The target is a carrier domain-containing protein from Candidatus Woesebacteria.

Target sequence: MSIKGMLDNKNNAKIVLELLASHLGVEPDDVSEDDSLTTDLHMRVTDISDFLGSLEEKGIDVDEIDLAEIETVGELIEALGENL

Starting nanobody, numbered sequentially along the chain: QVQLVESGGGSVQAGGSLRLSCAASGRTDSIKIVAWFRQAPGKERENVAVIFMRDGATYYAESVKGRFTISRDNAKNTVYLQMNSLKPEDTAVYYCAARALVTTPSGEEVFKNYWGQGTQVTVSS

The predicted pose of the binder on its target:
């Protein structure tokens, strides 16, 4: 069994929430896993792509993220956790 | 291309402190993330602490928050784990891990994970 990611699944949600909140300029408590990226957080596709680019720059693997399959923060966290 | 060597493990009484060091060598400029993991006998390896090298942001497992501190000294290419208020349940082999962005001979950039060999920490009551 190979270890794909460096980050613990328990930490993944917290880390992604904090990074997303920082990207949006809000506090982590202002972002919920149930939030829609587009309708609740008002992110355009380019804003979501910019966020993923910032994660990749920090060393988080984003290559297999399919934005067409992701609507909520929770879905994004789950997808990133598989590649973290 | 990156080598990691942990040190600083040992035996200590409950309530005591230890500082672990993770010395990096090789292409250390390519390292993006450094993390400490631990594995106790019969348990799965778990992440303890993470530091992002770009901005120094840190994250901790809930079980160690407030007691452990991850930090770095870039001049020495070393990452530390200061462990305070140690408990018997902290007994484990501690591993340093680094995630680096490396360039293949063909010019492609890929992420690679590197691991140290581990250092034993034993906390007795």
């Amino acid at each position: 069994m190979s270890i794909k990611g460096m980050l613990d699944n328990k930490n993944n949600a917290k880390i992604v929430l904090e990074l997303l909140a920082s990207h949006l300029g809000v506090e982590p408590d202002d972002v919920s896993e149930d939030d829609s990226l587009t309708t609740d957080l008002h992110m355009r596709v380019t804003d979501i792509s910019d966020f993923l680019g910032s994660l990749e720059e920090k060393g988080i693997d984003v290559d297999e993220i399919d934005l067409a399959e992701i609507e909520t923060v929770g879905e994004l966290i789950e997808a990133l956790g598989e590649n973290l | 291309q990156v080598q990691l060597v942990e040190s600083g493990g040992g035996s200590v009484q409950a309530g005591g402190s230890l500082r672990l060091s993770c010395a990096a060598s090789g292409r250390t400029d390519s390292i993006k993330i450094v993390a400490w993991f631990r594995q106790a006998p019969g348990k799965e390896r778990e992440n303890v602490a993470v530091i992002f090298m770009r901005d120094g942001a840190t994250y901790y497992a809930e079980s160690v928050k407030g007691r452990f501190t991850i930090s770095r000294d870039n001049a020495k290419n070393t990452v530390y784990l200061q462990m305070n208020s140690l408990k018997p349940e902290d007994t484990a082999v501690y591993y340093c891990a680094a995630r680096a962005l490396v360039t293949t001979p063909s010019g492609e950039e890929v992420f690679k994970n590197y691991w140290g060999q581990g250092t034993q920490v034993t906390v007795s009551s």

All structures and binding outcomes below came from computational prediction, not from measurement.

## Step 1: K32D and Y59H

The binder's Lys32 (CDR1) lay against target Gly59, and its Tyr59 (CDR2) against Ile15 and Glu18 on a target helix. Predicted affinity after K32D and Y59H stood below that of the starting design. The variant could not be placed reliably, so contacts could not show whether the charge reversal or the smaller ring was responsible.

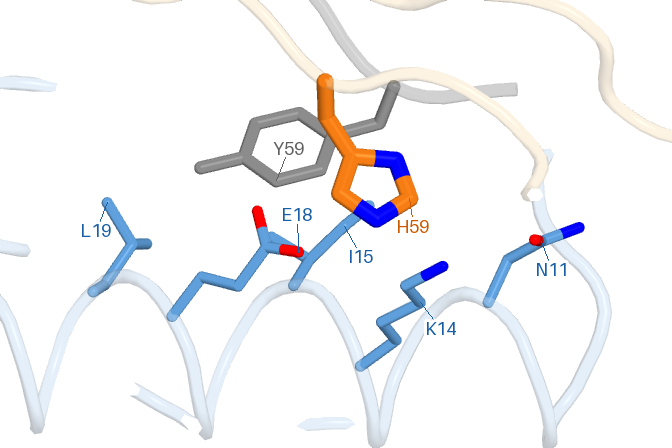
Y59H near target Lys14, Ile15 and Glu18, with the old side chain gray, the new one orange and target residues blue. Here and below, any dashes link polar atoms that lie close in one sampled model; the text follows the consensus of the predictions, so the two can differ.

## Step 2: F52T and F111D

The binder's Phe52 (CDR2) touched target Ile15, Lys58 and Ile60, while Phe111 (CDR3) covered target Glu56, Gly59, Ile60 and Asp61. The F52T and F111D variant was predicted to bind worse, and no dependable complex emerged. Both changes removed nonpolar surface, and Asp111 may also have been repelled by the target's nearby acids.

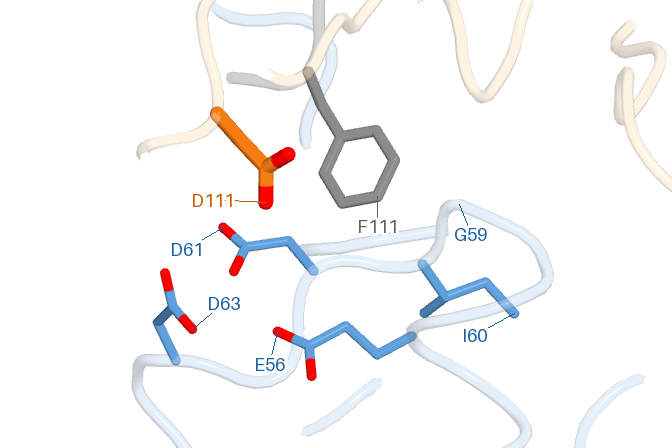
F111D near target Glu56, Gly59, Ile60 and Asp61.

## Step 3: F52L and N113G

F52L replaced the same CDR2 ring, and N113G removed a CDR3 side chain that rested on target Met6. Here the changes lowered predicted binding, leaving the binding geometry uncertain. Leucine may have filled the ring's space poorly, or glycine may have loosened CDR3.

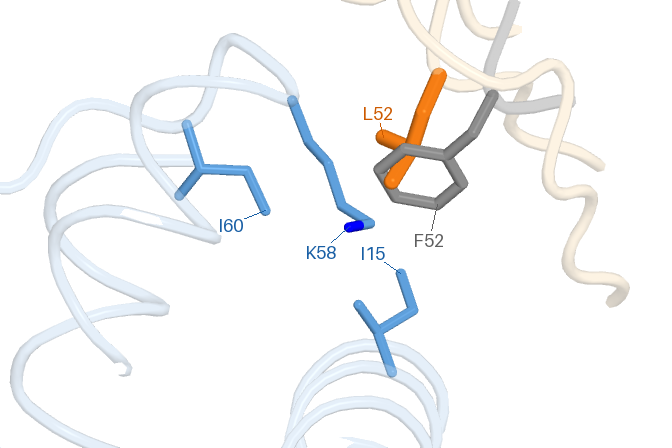
F52L near target Ile15, Lys58 and Ile60.

## Step 4: R54G and Y59W

The binder's Arg54 (CDR2) formed a salt bridge with target Glu57, and Tyr59 touched target Ile15 and Glu18. The R54G and Y59W variant was modelled as roughly equivalent to the best design so far, and was not kept. Gly54 made no lasting contact, while Trp59 met target Asn11 and Ile15. The binder also lost contacts with target Leu7 and Ile60 and a hydrogen bond to Asn11. The salt bridge seemed dispensable, unless tryptophan compensated for it.

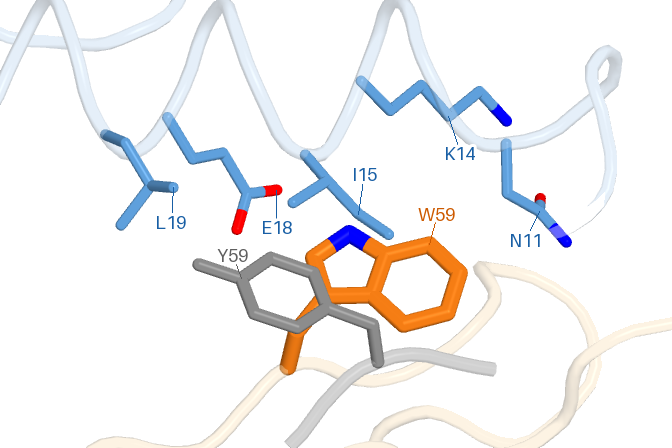
Y59W near target Asn11, Ile15 and Glu18.

## Step 5: F52I and A98G

Binder Phe52 still lay among target Ile15, Lys58 and Ile60, and Ala98 (CDR3) only grazed target Met6. Predicted affinity after F52I and A98G fell below that of the best design so far, with no trustworthy placement. Threonine, leucine and isoleucine had now all fared poorly at position 52, suggesting a need for the ring, although each came with another change.

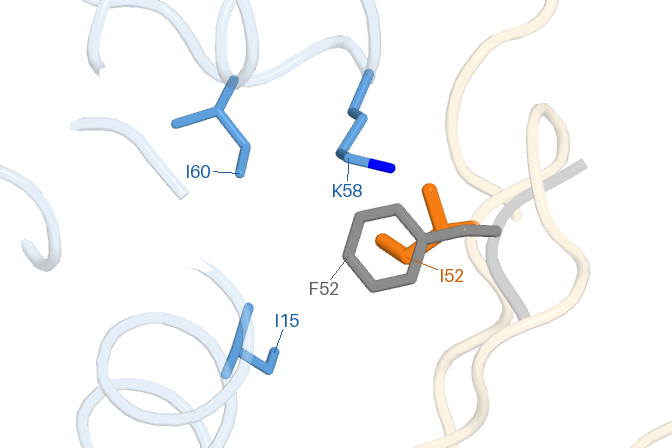
F52I near target Ile15, Lys58 and Ile60.

## Step 6: A57F and N113D

The binder's Ala57 (CDR2) had no regular contact with the target, and Asn113 rested on target Met6. The A57F and N113D variant was predicted to bind better, and both changes were carried forward.

Phe57 reached target Glu18 and Leu19, while Asp113 kept the Met6 contact and added a hydrogen bond to its backbone. The binder's framework Lys65 exchanged an unfavorable approach to target Lys14 for a salt bridge with Glu18, though binder Asn47 lost its hydrogen bond to target Asn11. The ring probably buried more of the helix while the carboxylate anchored the target loop, but their shares could not be separated.

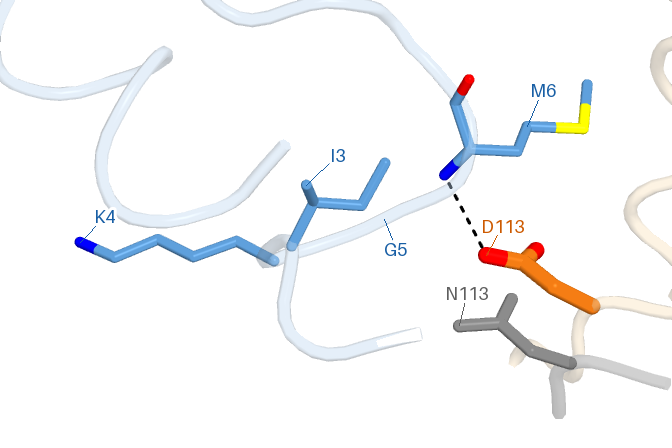
N113D near target Ile3, Gly5 and Met6.

## Step 7: F57M and F111Y

Binder Phe57 covered target Glu18 and Leu19, and Phe111 touched target Gly59 and Asp61. Here F57M and F111Y sharply lowered predicted binding. Met57 retained only Leu19, while Tyr111 added target Ile60. Binder Glu62 paired with target Lys14, but the binder lost its Lys65 salt bridge and Asp113 hydrogen bond. Flexible methionine may have braced the helix less well than a flat ring.

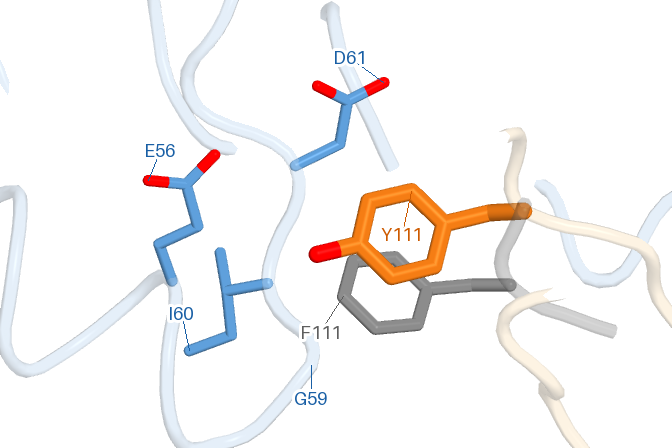
F111Y near target Gly59, Ile60 and Asp61.

## Step 8: K32E and R54D

Binder Lys32 touched target Gly59, and Arg54 paired with target Glu57. The K32E and R54D variant behaved as a weaker binder in the prediction. Glu32 merely brushed target residues 57 to 59. Asp54 gained a salt bridge with target Lys58 but sat close to Glu57. Added negative charge probably suited this acidic neighborhood poorly.

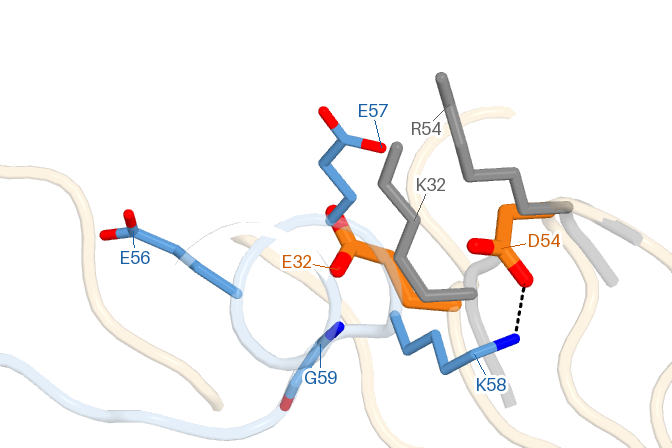
K32E and R54D near target Glu57, Lys58 and Gly59.

## Step 9: F57D and D113I

Binder Phe57 lay on target Glu18 and Leu19, and Asp113 bonded to the backbone of target Met6. Computed affinity after F57D and D113I stood below that of the best design so far. Asp57 left the helix for a salt bridge with target Lys58. Ile113 touched target Gly5 and Met6, but its side chain could not hydrogen-bond. New hydrogen bonds from binder Asn47 apparently did not offset these losses and that of the Lys65 salt bridge.

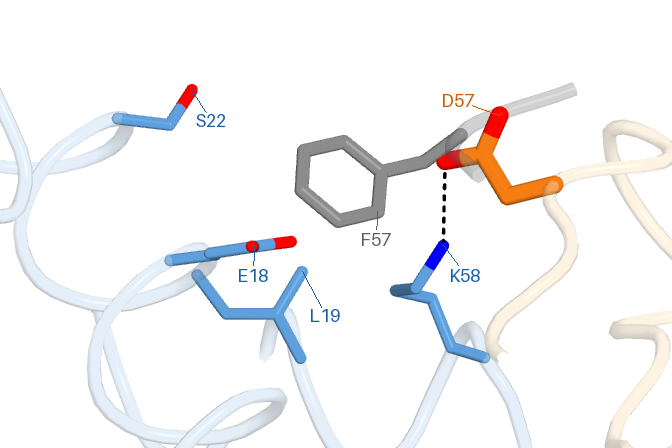
F57D near target Glu18, Leu19 and Lys58.

## Step 10: I33V and A35V

In CDR1, Ile33 touched target Met6 and Gly59, while Ala35 only just reached Met6. The I33V and A35V variant was predicted to bind worse. Val33 kept both contacts and Val35 pressed against Met6, but the binder shifted, losing its Ala97 contact with Met6, its Asp113 hydrogen bond and its Lys65 salt bridge. Extra bulk at position 35 may have crowded the methionine.

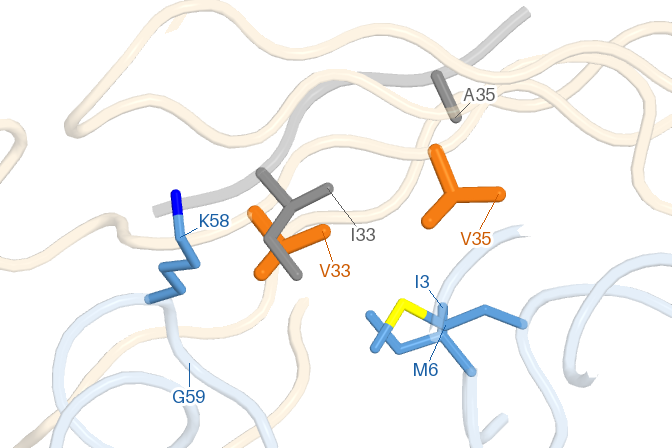
I33V and A35V near target Met6 and Gly59.

## Step 11: V34S and F111L

The binder's Val34 (CDR1) grazed target Met6, and Phe111 lay against target Gly59 and Asp61. Here V34S and F111L raised predicted binding, and both were kept. The new residues made the same contacts as the old, and binder Phe52 lost target Ile60, so contacts did not explain the gain. Position 111 evidently could do without an aromatic ring.

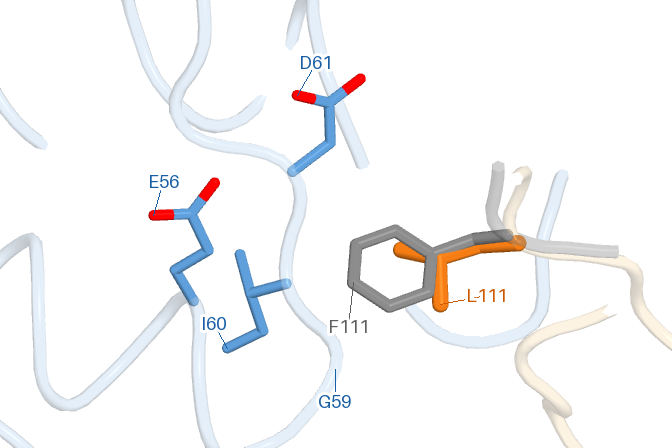
F111L near target Gly59, Ile60 and Asp61.

## Step 12: R99Q and D113W

The binder's Arg99 (CDR3) lay against target Met6 and hydrogen-bonded to the backbone of target Gly59, while Asp113 bonded to the Met6 backbone. The R99Q and D113W variant was modelled as a severely compromised binder, with no reliable position on the target. Glutamine lacks arginine's reach and tryptophan cannot accept aspartate's hydrogen bond, so both backbone anchors may have been lost.

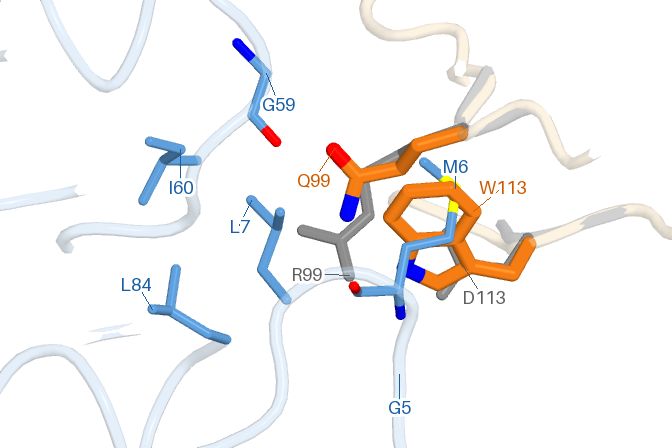
R99Q and D113W, laid onto the earlier design's pose, near target Met6 and Gly59.

## Step 13: R54Y and D55H

In CDR2, Arg54 and Asp55 formed salt bridges with target Glu57 and Lys58, respectively. Predicted affinity after R54Y and D55H stood far below that of the best design so far. Tyr54 leaned on Lys58, and His55 had no persistent partner. The binder shifted, with Phe52 trading target Leu19 and Lys58 for Ile15 and Ile60, and Phe57 leaving target Glu18. Since step 4 had tolerated losing Arg54, the missing Asp55 or tyrosine's bulk seemed the likelier cause.

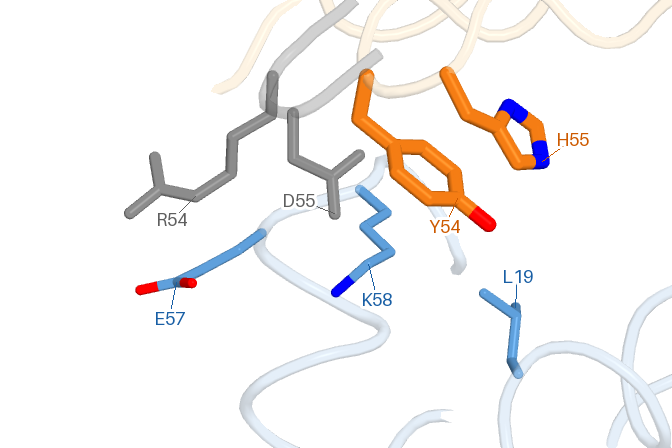
R54Y and D55H near target Glu57 and Lys58.

## Step 14: R54V and V110K

Binder Arg54 still paired with target Glu57, while Val110 (CDR3) had no sustained target contact. The R54V and V110K variant was predicted to bind better and became the best design so far. Val54 nestled against target Glu57 and Lys58, and binder Arg99 gained a hydrogen bond to the backbone of target Asn83. Compact packing may have served as well as an exposed salt bridge. Lys110 stayed clear of the target, though its charge might have complemented the acidic surface from a distance.

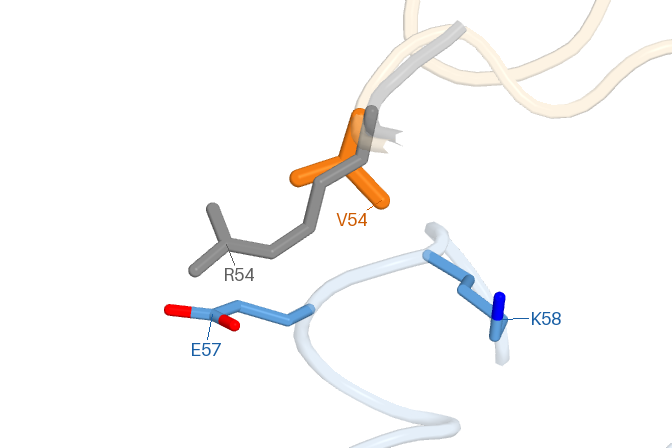
R54V near target Glu57 and Lys58.

## Step 15: Y59K and R99M

Binder Tyr59 spanned target Lys14, Ile15 and Glu18. Arg99 touched target Met6 and bonded to the backbones of target Gly59 and Asn83. Here Y59K and R99M greatly lowered predicted binding, and no credible complex formed. Methionine could not supply arginine's hydrogen bonds, and lysine may have been repelled by target Lys14.

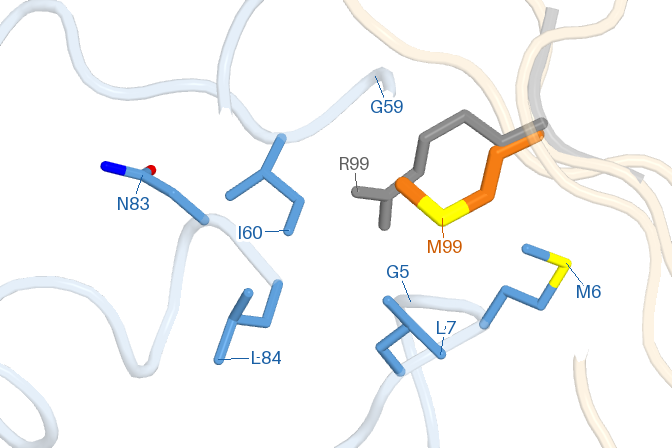
R99M, laid onto the earlier design's pose, near target Met6, Gly59 and Asn83.

## Step 16: F52Q and R99Y

Binder Phe52 now lay against target Leu19 and Lys58, and Arg99 linked target Met6, Gly59 and Asn83. The F52Q and R99Y variant behaved as a much weaker binder in the prediction, and its placement was unresolved. Glutamine offered less nonpolar surface, and rigid tyrosine probably could not reproduce arginine's backbone bonds.

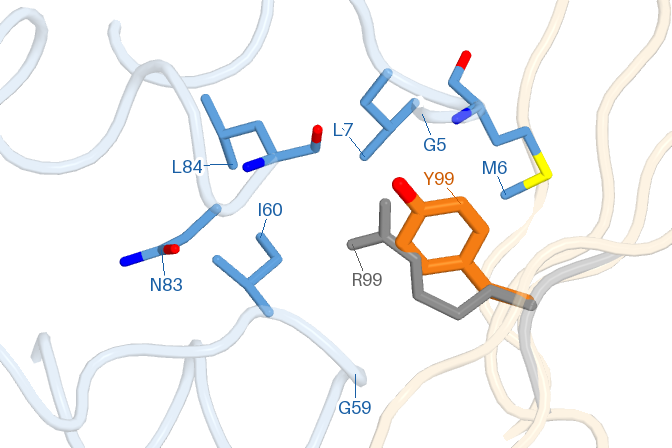
R99Y, laid onto the earlier design's pose, near target Met6, Gly59 and Asn83.

## Step 17: F57V and L111I

Binder Phe57 covered target Glu18, Leu19 and Ser22, and Leu111 touched target Gly59, Ile60 and Asp61. Expected affinity after F57V and L111I stood far below that of the best design so far. Val57 lost touch with the target, and Ile111 retained only Asp61. The binder also lost its Lys65 salt bridge, its Phe52 contact with Leu19 and its Trp115 contact with target Met6. Valine was probably too short, and isoleucine may have branched too near the backbone.

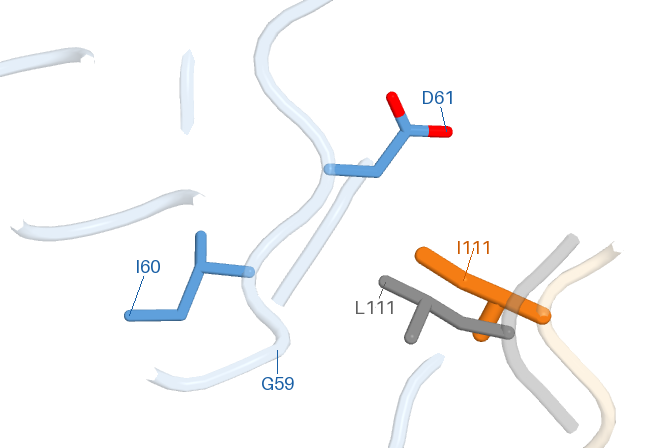
L111I near target Gly59, Ile60 and Asp61.

## Step 18: F57W and Y59R

Binder Phe57 and Tyr59 together covered the target helix from Lys14 to Ser22. The F57W and Y59R variant was predicted to bind far worse. Trp57 gained target Ile15 but left Ser22. Arg59 paired with target Glu18 while approaching the like-charged Lys14. Although binder Glu62 paired with Lys14, the Lys65 salt bridge, the Asp113 hydrogen bond and the Phe52 contact with target Leu19 disappeared. Arginine may simply have displaced Lys65 as the partner of Glu18.

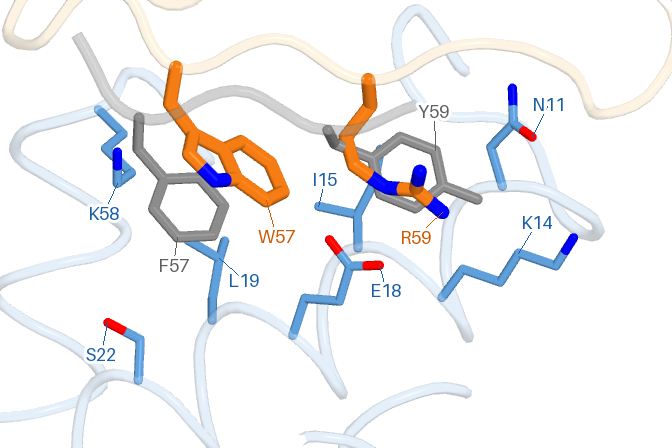
Y59R and F57W near target Lys14, Ile15, Glu18 and Leu19.

## Step 19: F57W and Y59H

The same two binder rings on the target helix were replaced, this time by F57W and Y59H. Here the changes lowered predicted binding, though less severely. Trp57 made the same contacts as before, and His59 touched target Asn11 and Ile15 and hydrogen-bonded to Glu18. The milder loss suggested that histidine was better tolerated than arginine near target Lys14. Both variants lost the Lys65 salt bridge and the Phe52 contact with Leu19, possibly through tryptophan's bulk.

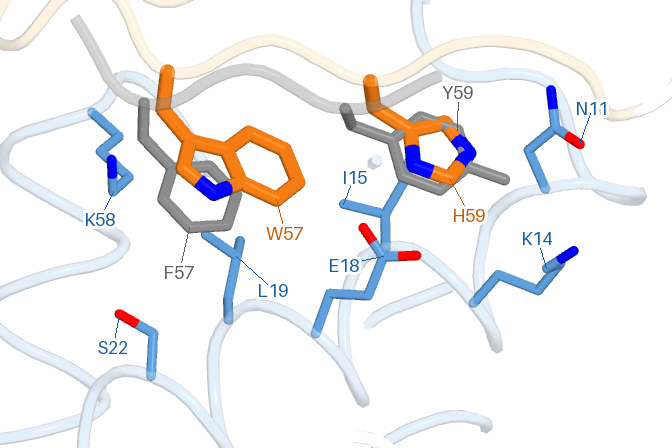
Y59H and F57W near target Asn11, Ile15, Glu18 and Leu19.

## The final design

The best design overall came from step 14 and carried V34S, R54V, A57F, V110K, F111L and N113D. It was predicted to bind far better than the starting nanobody, with a confidently modelled interface.

Final sequence: QVQLVESGGGSVQAGGSLRLSCAASGRTDSIKISAWFRQAPGKERENVAVIFMVDGFTYYAESVKGRFTISRDNAKNTVYLQMNSLKPEDTAVYYCAARALVTTPSGEEKLKDYWGQGTQVTVSS

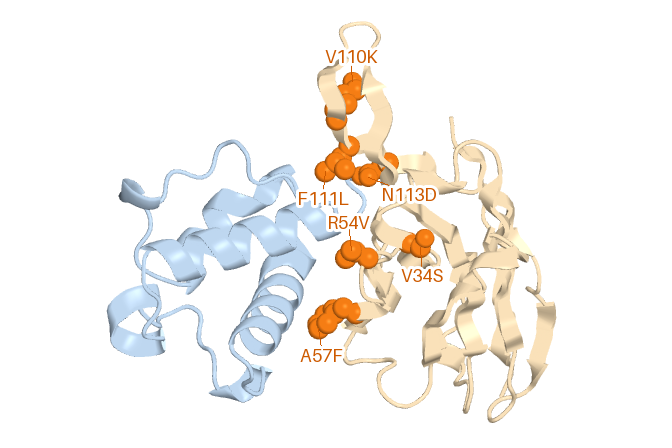
The final complex, with the target pale blue, the binder pale orange and side chains that differ from the start as orange spheres.

## What the predictions favor

Changes always came in pairs, so these preferences remain inferences.

The predictions favored enclosing target Met6 with the binder's Ile33, Phe37, Ala97 and Trp115, while keeping position 35 small. Beside it, they favored polar groups that reach the target backbone: Asp113 for Met6, and the long donor Arg99 for Gly59 and Asn83. At position 111, leucine suited the target loop from Gly59 to Asp61, whereas variants with aspartate, tyrosine or isoleucine fared worse.

Along the target helix from Lys14 to Ser22, they favored aromatic rings of moderate size: Phe52, Phe57 and Tyr59, supported by the salt bridge from binder Lys65 to target Glu18. At target Glu57 and Lys58, they favored a compact valine at binder position 54, with Asp55 retained to pair with the lysine.

They disfavored replacing Phe52, Phe57 or Arg99, placing acids at binder positions 32 and 54, and putting a positive charge at position 59 beside target Lys14. A new salt bridge did not rescue variants that gave up packing on the helix.